# Replacing side chains in a nanobody against Salinimonas pullulanase

The starting design was a 117-residue nanobody modelled against pullulanase from Salinimonas. All structures and effects on binding were computed by a model, not measured.

Target sequence: MAGCSSSSVVNQLPGMNSSPSIEFSKLYLRGVFNWWEASAPYRLNEGDEGWYTDIELIADGQPYDFKVSDKVWTPAQTCGAKYQGQHVVALDTVFLVCGSDAQNLQFTPTTTDTYRFTFASASGNEIRLTITRTPD

Starting nanobody: QVQLVESGGGLVQAGGSLRLSCAASGITLPLLLVAWYRQDPGKQRALVARITLGDKTEYDDSVKGRFTISRDNAKNTVHLQMNSLKPEDTAVYYCNARHYRGIDEYWGQGTQVTVSS

Predicted complex (target, then binder):
Amino acid sequence: MAGCSSSSVVNQLPGMNSSPSIEFSKLYLRGVFNWWEASAPYRLNEGDEGWYTDIELIADGQPYDFKVSDKVWTPAQTCGAKYQGQHVVALDTVFLVCGSDAQNLQFTPTTTDTYRFTFASASGNEIRLTITRTPD
Amino acid sequence: QVQLVESGGGLVQAGGSLRLSCAASGITLPLLLVAWYRQDPGKQRALVARITLGDKTEYDDSVKGRFTISRDNAKNTVHLQMNSLKPEDTAVYYCNARHYRGIDEYWGQGTQVTVSS
């Protein structure tokens, strides 16, 4: 029994090449700082630069692990690091993967302050994240 | 040693008000996420109100517009202002605090709130 598979012309069918779109309005910032819960104060809000939430973080010299996801951890709606322990630097844009392979991100605040986590669309199964200190 | 002490409960007529207080010792409130829970006989404790480190709040739908949670970091105290009380609000109310790193959770002893018709 040999030669059972062969290459053929690839046809694109409707819906077979699409990825589920990210429903930002149903996402929560979830991490060490909120016991990984999907609670109302950590829900993303629509803003001019994307979907955001503001959280206060205590600067104690250790990173905070986090992801963004819906209430039930739907794989396609769970976004995080492309590799374990990917560190996010404030003001830098970081691209996240959405899916069952999403890993924990890490952020280490330098000062105790309020931080804005802003998420926006990117291509494919990715989204982008920027962390900024909230203006006065 | 961390302690939470509730006060302000009691008996009140329907339509009245109570102000619950939760005083923390052994840890400062800015390090804590704080909530009020209620417990009805034979049931698990249920969230009533929560306040985060940054003073964002969350309320159970049954108390929105009637109850207000607030914190006074200088006095290390969290309050629950309970207005327009109904007999259905009768329960034991517990103060709960969670460490900002998710490593510890603390409970007060509870305070009885009784709302008469």

Numbering runs sequentially along each chain, not by an antibody scheme. Residues belong to the nanobody unless labelled as the target's.

The design sat on the target through two loops. In CDR2, T52, K56 and E58 gathered around target P41, while L53 lay against target E56 and I58. In CDR3, R98, H99 and E105 engaged target W35, and Y100 and R101 reached target D60 and Y64. R50 and R98, one from each loop, formed salt bridges with target E37.

## Step 1: G102Y/I103R

G102Y/I103R, in CDR3, ranked higher and became the baseline. G102 had only grazed target V32 and W35, whereas tyrosine reached target Q62 with a hydrogen bond. R103 packed against target W35, which isoleucine had merely brushed. Arginine's long, flat-ended side chain suits an aromatic ring, though either replacement could have supplied the gain.

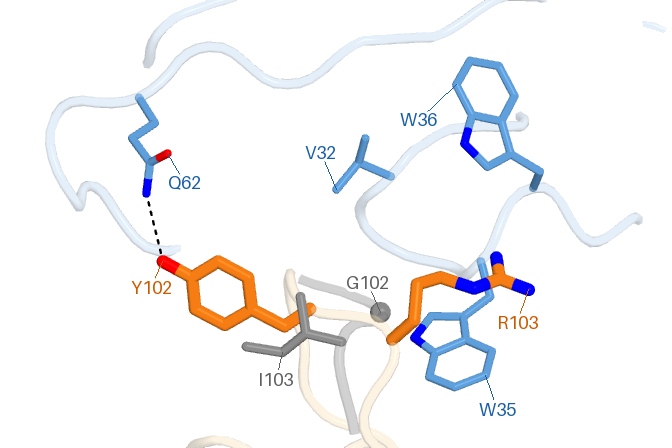
G102Y/I103R beside target V32, W35 and Q62, with old side chains gray, new ones orange and target residues blue. Throughout, dashed lines are the polar contacts of just the one model drawn; a bond that most other predictions lack is treated as absent in the text.

## Step 2: P30R/L33E/E58D

P30R/L33E/E58D was predicted to bind better and was carried forward. In CDR1, R30 lightly touched target I58, where proline had made no lasting contact. E33 exchanged leucine's faint contacts for a hydrogen bond to target Y42. In CDR2, the shorter D58 preserved the packing on target A40 and P41. The new hydrogen bond may have helped, but its effect was not isolated.

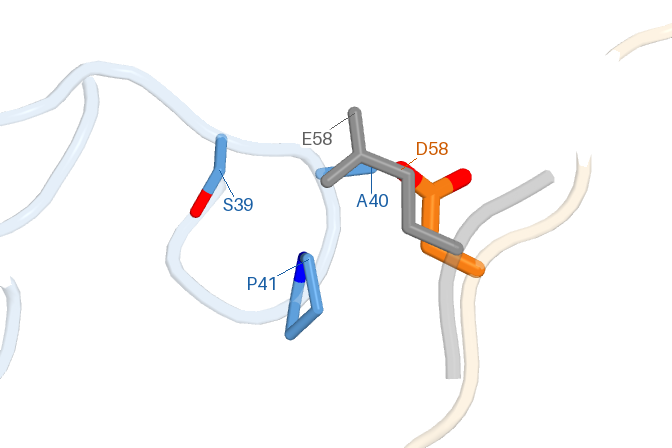
E58D beside target S39, A40 and P41.

## Step 3: L31W/R101N

With L31W/R101N, the design ranked far lower, and the baseline stayed. In CDR1, W31 rested on target I58 as leucine had. R101 had formed a salt bridge with target D60 and hydrogen bonds to the backbone of target Q62 and P63. Short, neutral asparagine kept none of these, and R103 also lost its packing on target W35. The missing polar network probably mattered, although tryptophan's bulk may have contributed.

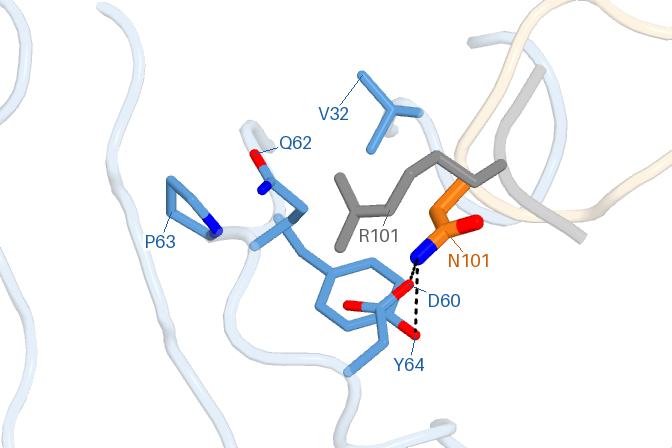
R101N among target V32, D60, Q62, P63 and Y64.

## Step 4: L53Y/G54A/R98L

The model judged L53Y/G54A/R98L far less likely to bind, and it was dropped. No reliable placement emerged, so only the old contacts offer clues. L53 had packed on target E56 and I58, with G54 just touching the former. R98 had both lain against target W35 and paired with target E37, a double role that uncharged leucine cannot fill.

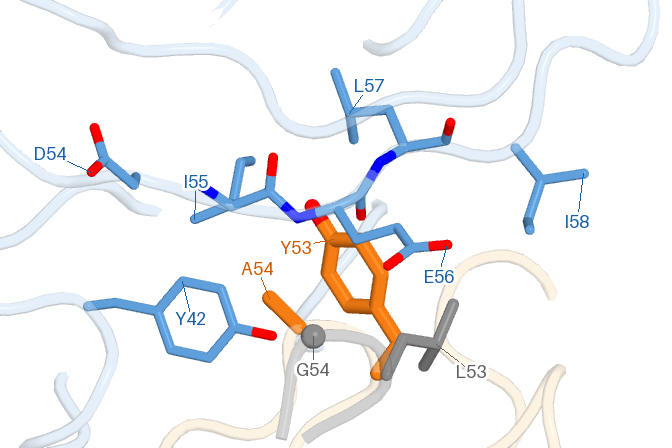
L53Y/G54A laid onto the earlier design's pose, near target Y42, E56 and I58.

## Step 5: V34M/D104E

V34M/D104E ranked about level with the baseline and was not kept. Neither valine nor methionine at CDR1 position 34 held a target contact, and both acids at CDR3 position 104 only skimmed target W35. These conservative replacements apparently changed little that the target encountered.

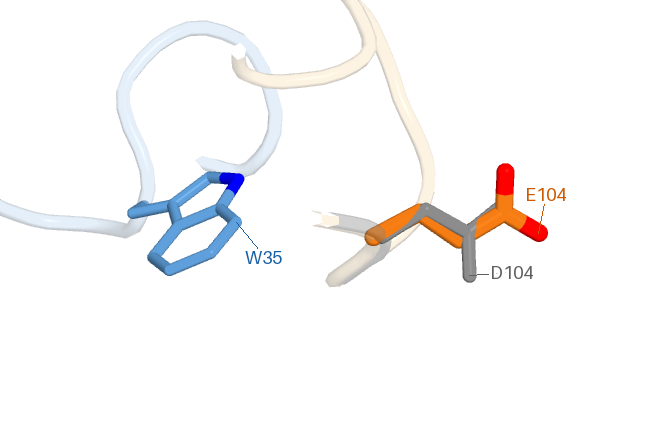
D104E near target W35.

## Step 6: R30Q/Y100V/R103I

Predicted binding was far worse for R30Q/Y100V/R103I, which was set aside. Y100 had packed on target I58, D60 and Y64, hydrogen-bonding to the aspartate. Valine retained target I58 and gained packing and a backbone hydrogen bond with target F33, but lost the other two partners. Q30 gave up a faint contact, and I103 still packed on target W35. Losing tyrosine's ring and hydroxyl is a plausible, unproven cause.

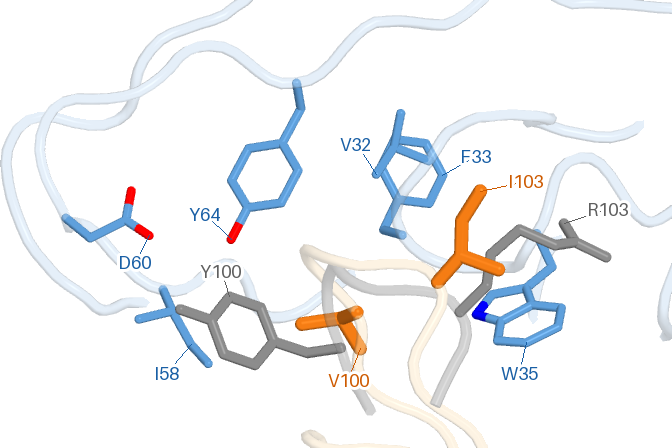
Y100V/R103I with target F33, W35, I58, D60 and Y64.

## Step 7: L31V/L53A

L31V/L53A ranked lower, so both leucines stayed. V31 still reached target I58, but A53 traded packing on target E56 and I58 for a glancing touch of the glutamate. Elsewhere, Y100 stopped packing on target D60, while E33 lost its bond to target Y42 and sat near the like-charged target E37. Trimming the leucines may have let the interface settle less favorably.

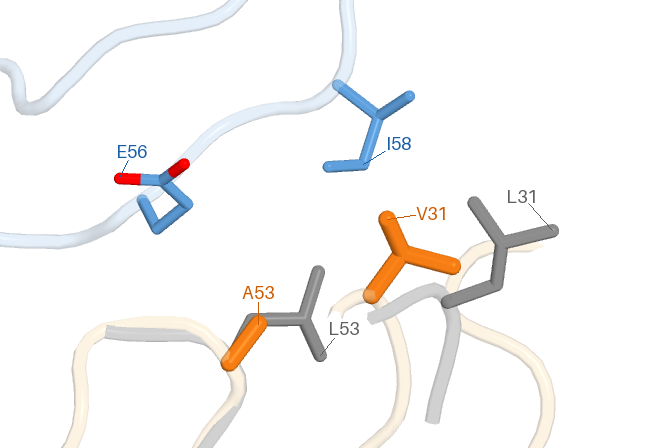
L31V/L53A beside target E56 and I58.

## Step 8: T52R/R103F/D104Y

T52R/R103F/D104Y was far less likely to bind, by the model, and was discarded. Local contacts do not explain this: R52 kept threonine's packing on target P41 and Y42 and added a hydrogen bond to target S39, while positions 103 and 104 met target W35 much as before. However, K56 lost its bond to target T53, and D58 and Y100 each lost some packing. The larger side chains perhaps disturbed the wider fit.

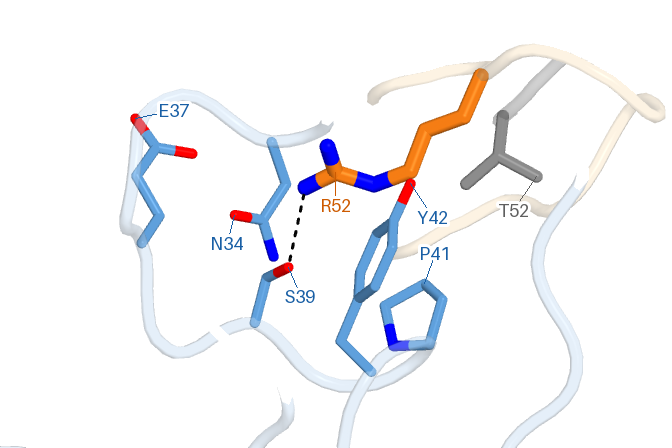
T52R near target E37, S39, P41 and Y42.

## Step 9: L32Y/D104E

L32Y/D104E ranked higher and became the baseline. Position 32 in CDR1 had no persistent target contact before or after, and position 104 remained marginal to target W35, so their contacts leave the gain unexplained. D104E had brought no benefit alongside V34M, which hints that Y32 acted indirectly, perhaps by shaping its loop. In this baseline, nearby R30 formed a salt bridge with target E56.

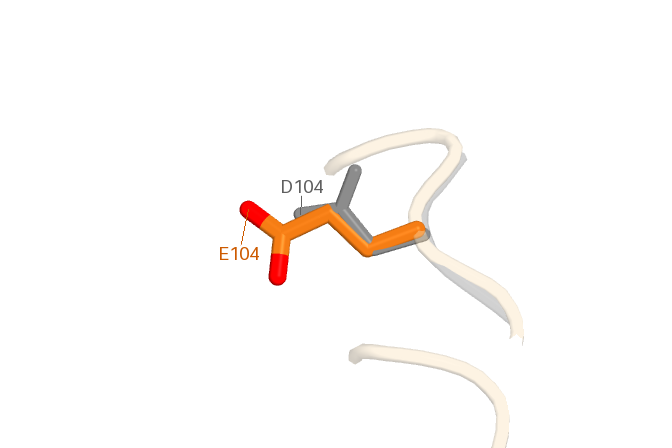
D104E, with no target residue close enough to be drawn.

## Step 10: G54R/R101W

G54R/R101W ranked far below the baseline and went no further. The model could not place it with confidence. Tryptophan cannot reproduce the salt bridge from R101 to target D60, and arginine at 54 needs room that glycine, close to target E56, did not. Either could have upset the fit.

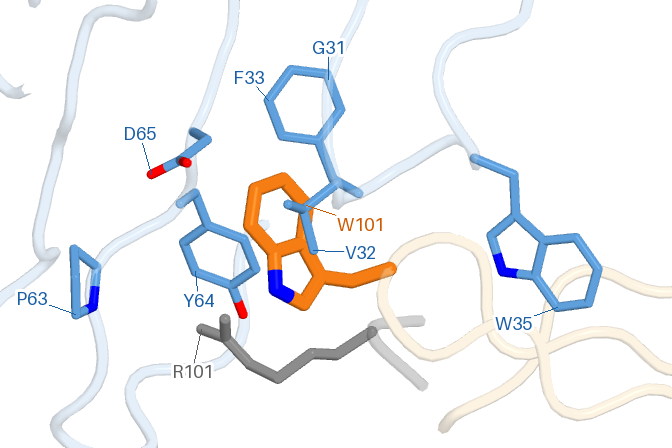
R101W laid onto the earlier design's pose, near target V32, W35, P63 and Y64.

## Step 11: R30P/K56P/D58E

R30P/K56P/D58E was predicted to bind worse and was not adopted. P30 lost the salt bridge to target E56. K56 had hydrogen-bonded to target T53 and the backbone of target P41 and D54, whereas proline, which has no donor, made only faint contacts. E58 packed as aspartate had, so the prolines seem the likelier cause.

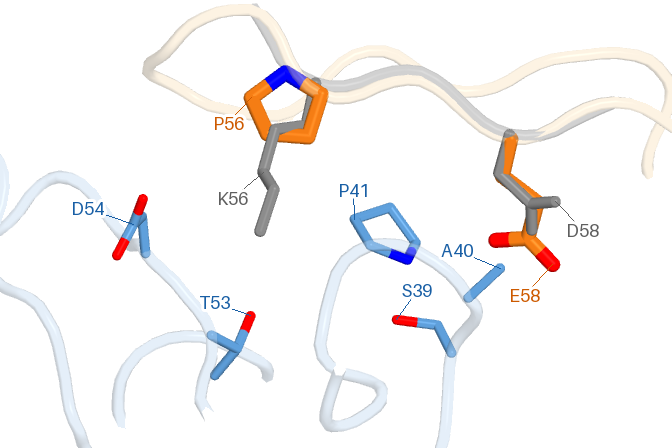
K56P/D58E with target A40, P41, T53 and D54.

## Step 12: D58E/Y100Q

The pair D58E/Y100Q ranked lower, leaving the baseline in place. Position 58 again kept its packing. Q100 hydrogen-bonded to target Y64 and the backbone of target E56 and I58, but abandoned target D60, while R101 lost its packing on target V32. Burying a polar group costs its bonds to water, which may be why the new bonds did not compensate.

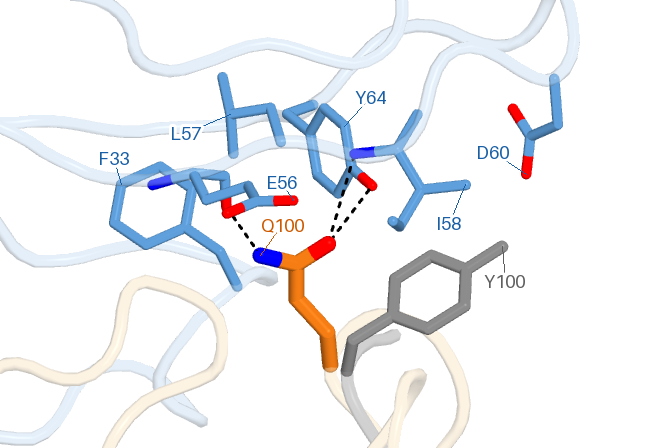
Y100Q among target F33, E56, I58, D60 and Y64.

## Step 13: G54A/Y100K

For G54A/Y100K, the model predicted far worse binding, and neither replacement was kept. A54 engaged target E56 more closely than glycine had. K100 left tyrosine's partners for target F33, Y42 and E56. Although other contacts formed, R30 lost its salt bridge, T52 its packing on target Y42, and L53 its packing on target I58. The rearrangement seemingly cost more than it returned.

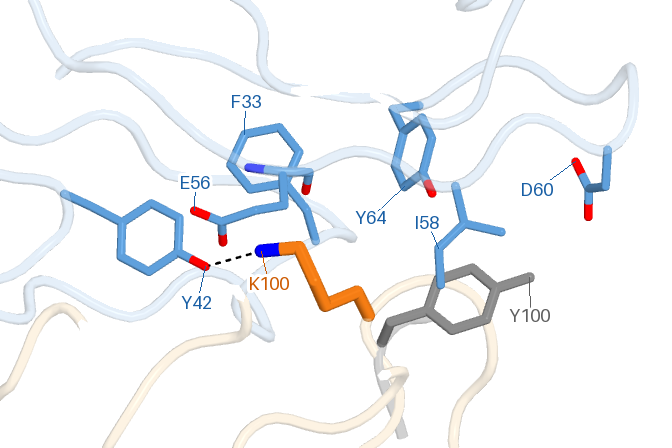
Y100K among target F33, Y42, E56, I58, D60 and Y64.

## Step 14: D58R/H99N

D58R/H99N ranked far lower and was dropped. Its position on the target was too uncertain to interpret. D58 had rested on target A40 and P41, and arginine both lengthened that side chain and reversed its charge. H99 had bonded to target W35 through its backbone, which asparagine could in principle also do, though histidine may have supported the loop's shape.

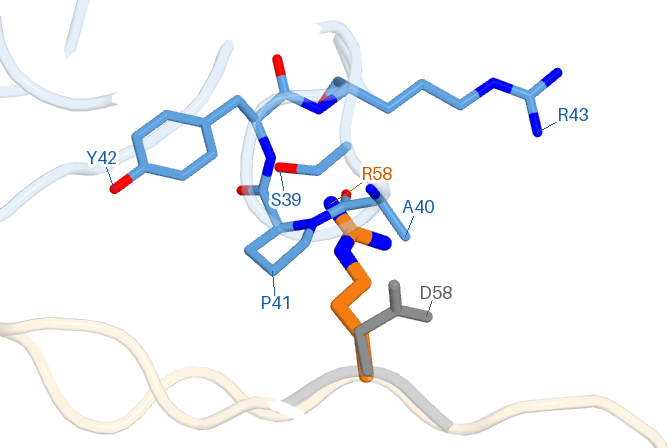
D58R laid onto the earlier design's pose, near target A40, P41 and R43.

## Step 15: R30K/R50K

R30K/R50K left predicted binding about unchanged, and the baseline was retained. K30 lost the salt bridge to target E56, while K50 preserved the one to target E37 and added a hydrogen bond to target S39. Either the bridge from position 30 mattered little, or the effects offset each other.

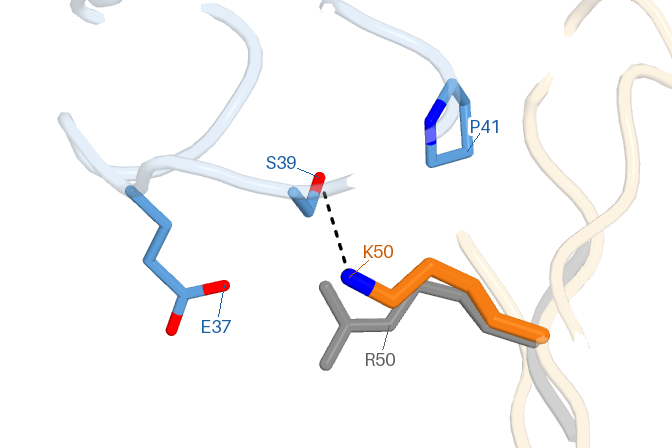
R50K beside target E37, S39 and P41.

## What this target wants from a binder

The best design came from step 9 and carried P30R/L32Y/L33E/E58D/G102Y/I103R/D104E. It ranked far higher than the start, with a confidently predicted interface.

Final nanobody: QVQLVESGGGLVQAGGSLRLSCAASGITLRLYEVAWYRQDPGKQRALVARITLGDKTDYDDSVKGRFTISRDNAKNTVHLQMNSLKPEDTAVYYCNARHYRYREEYWGQGTQVTVSS

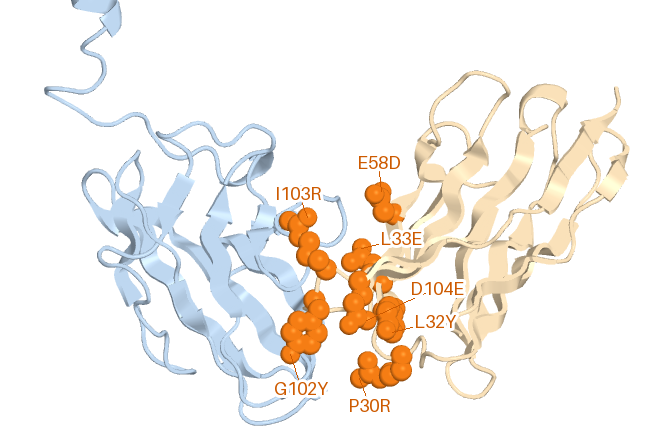
The final complex, with the target pale blue, the nanobody pale orange and side chains that differ from the start as orange spheres.

The predictions favor positive side chains facing the target's acids: R101 at target D60, and R98 with arginine or lysine at 50 around target E37. They favor Y100 spanning target I58, D60 and Y64, hydrophobic L31 and L53 on target I58, and a hydrogen-bond donor at 56. Compact T52 and D58 cover target P41, R98, H99, R103 and E105 surround target W35, and Y102 bonds to target Q62.

Because replacements came in groups, individual preferences remain inferences. With that limit, the predictions argue against replacing Y100 or R101, enlarging G54, resizing L53, or putting arginine at 52 or 58 or proline at 56. Variants that gained hydrogen bonds while disturbing established packing repeatedly ranked lower.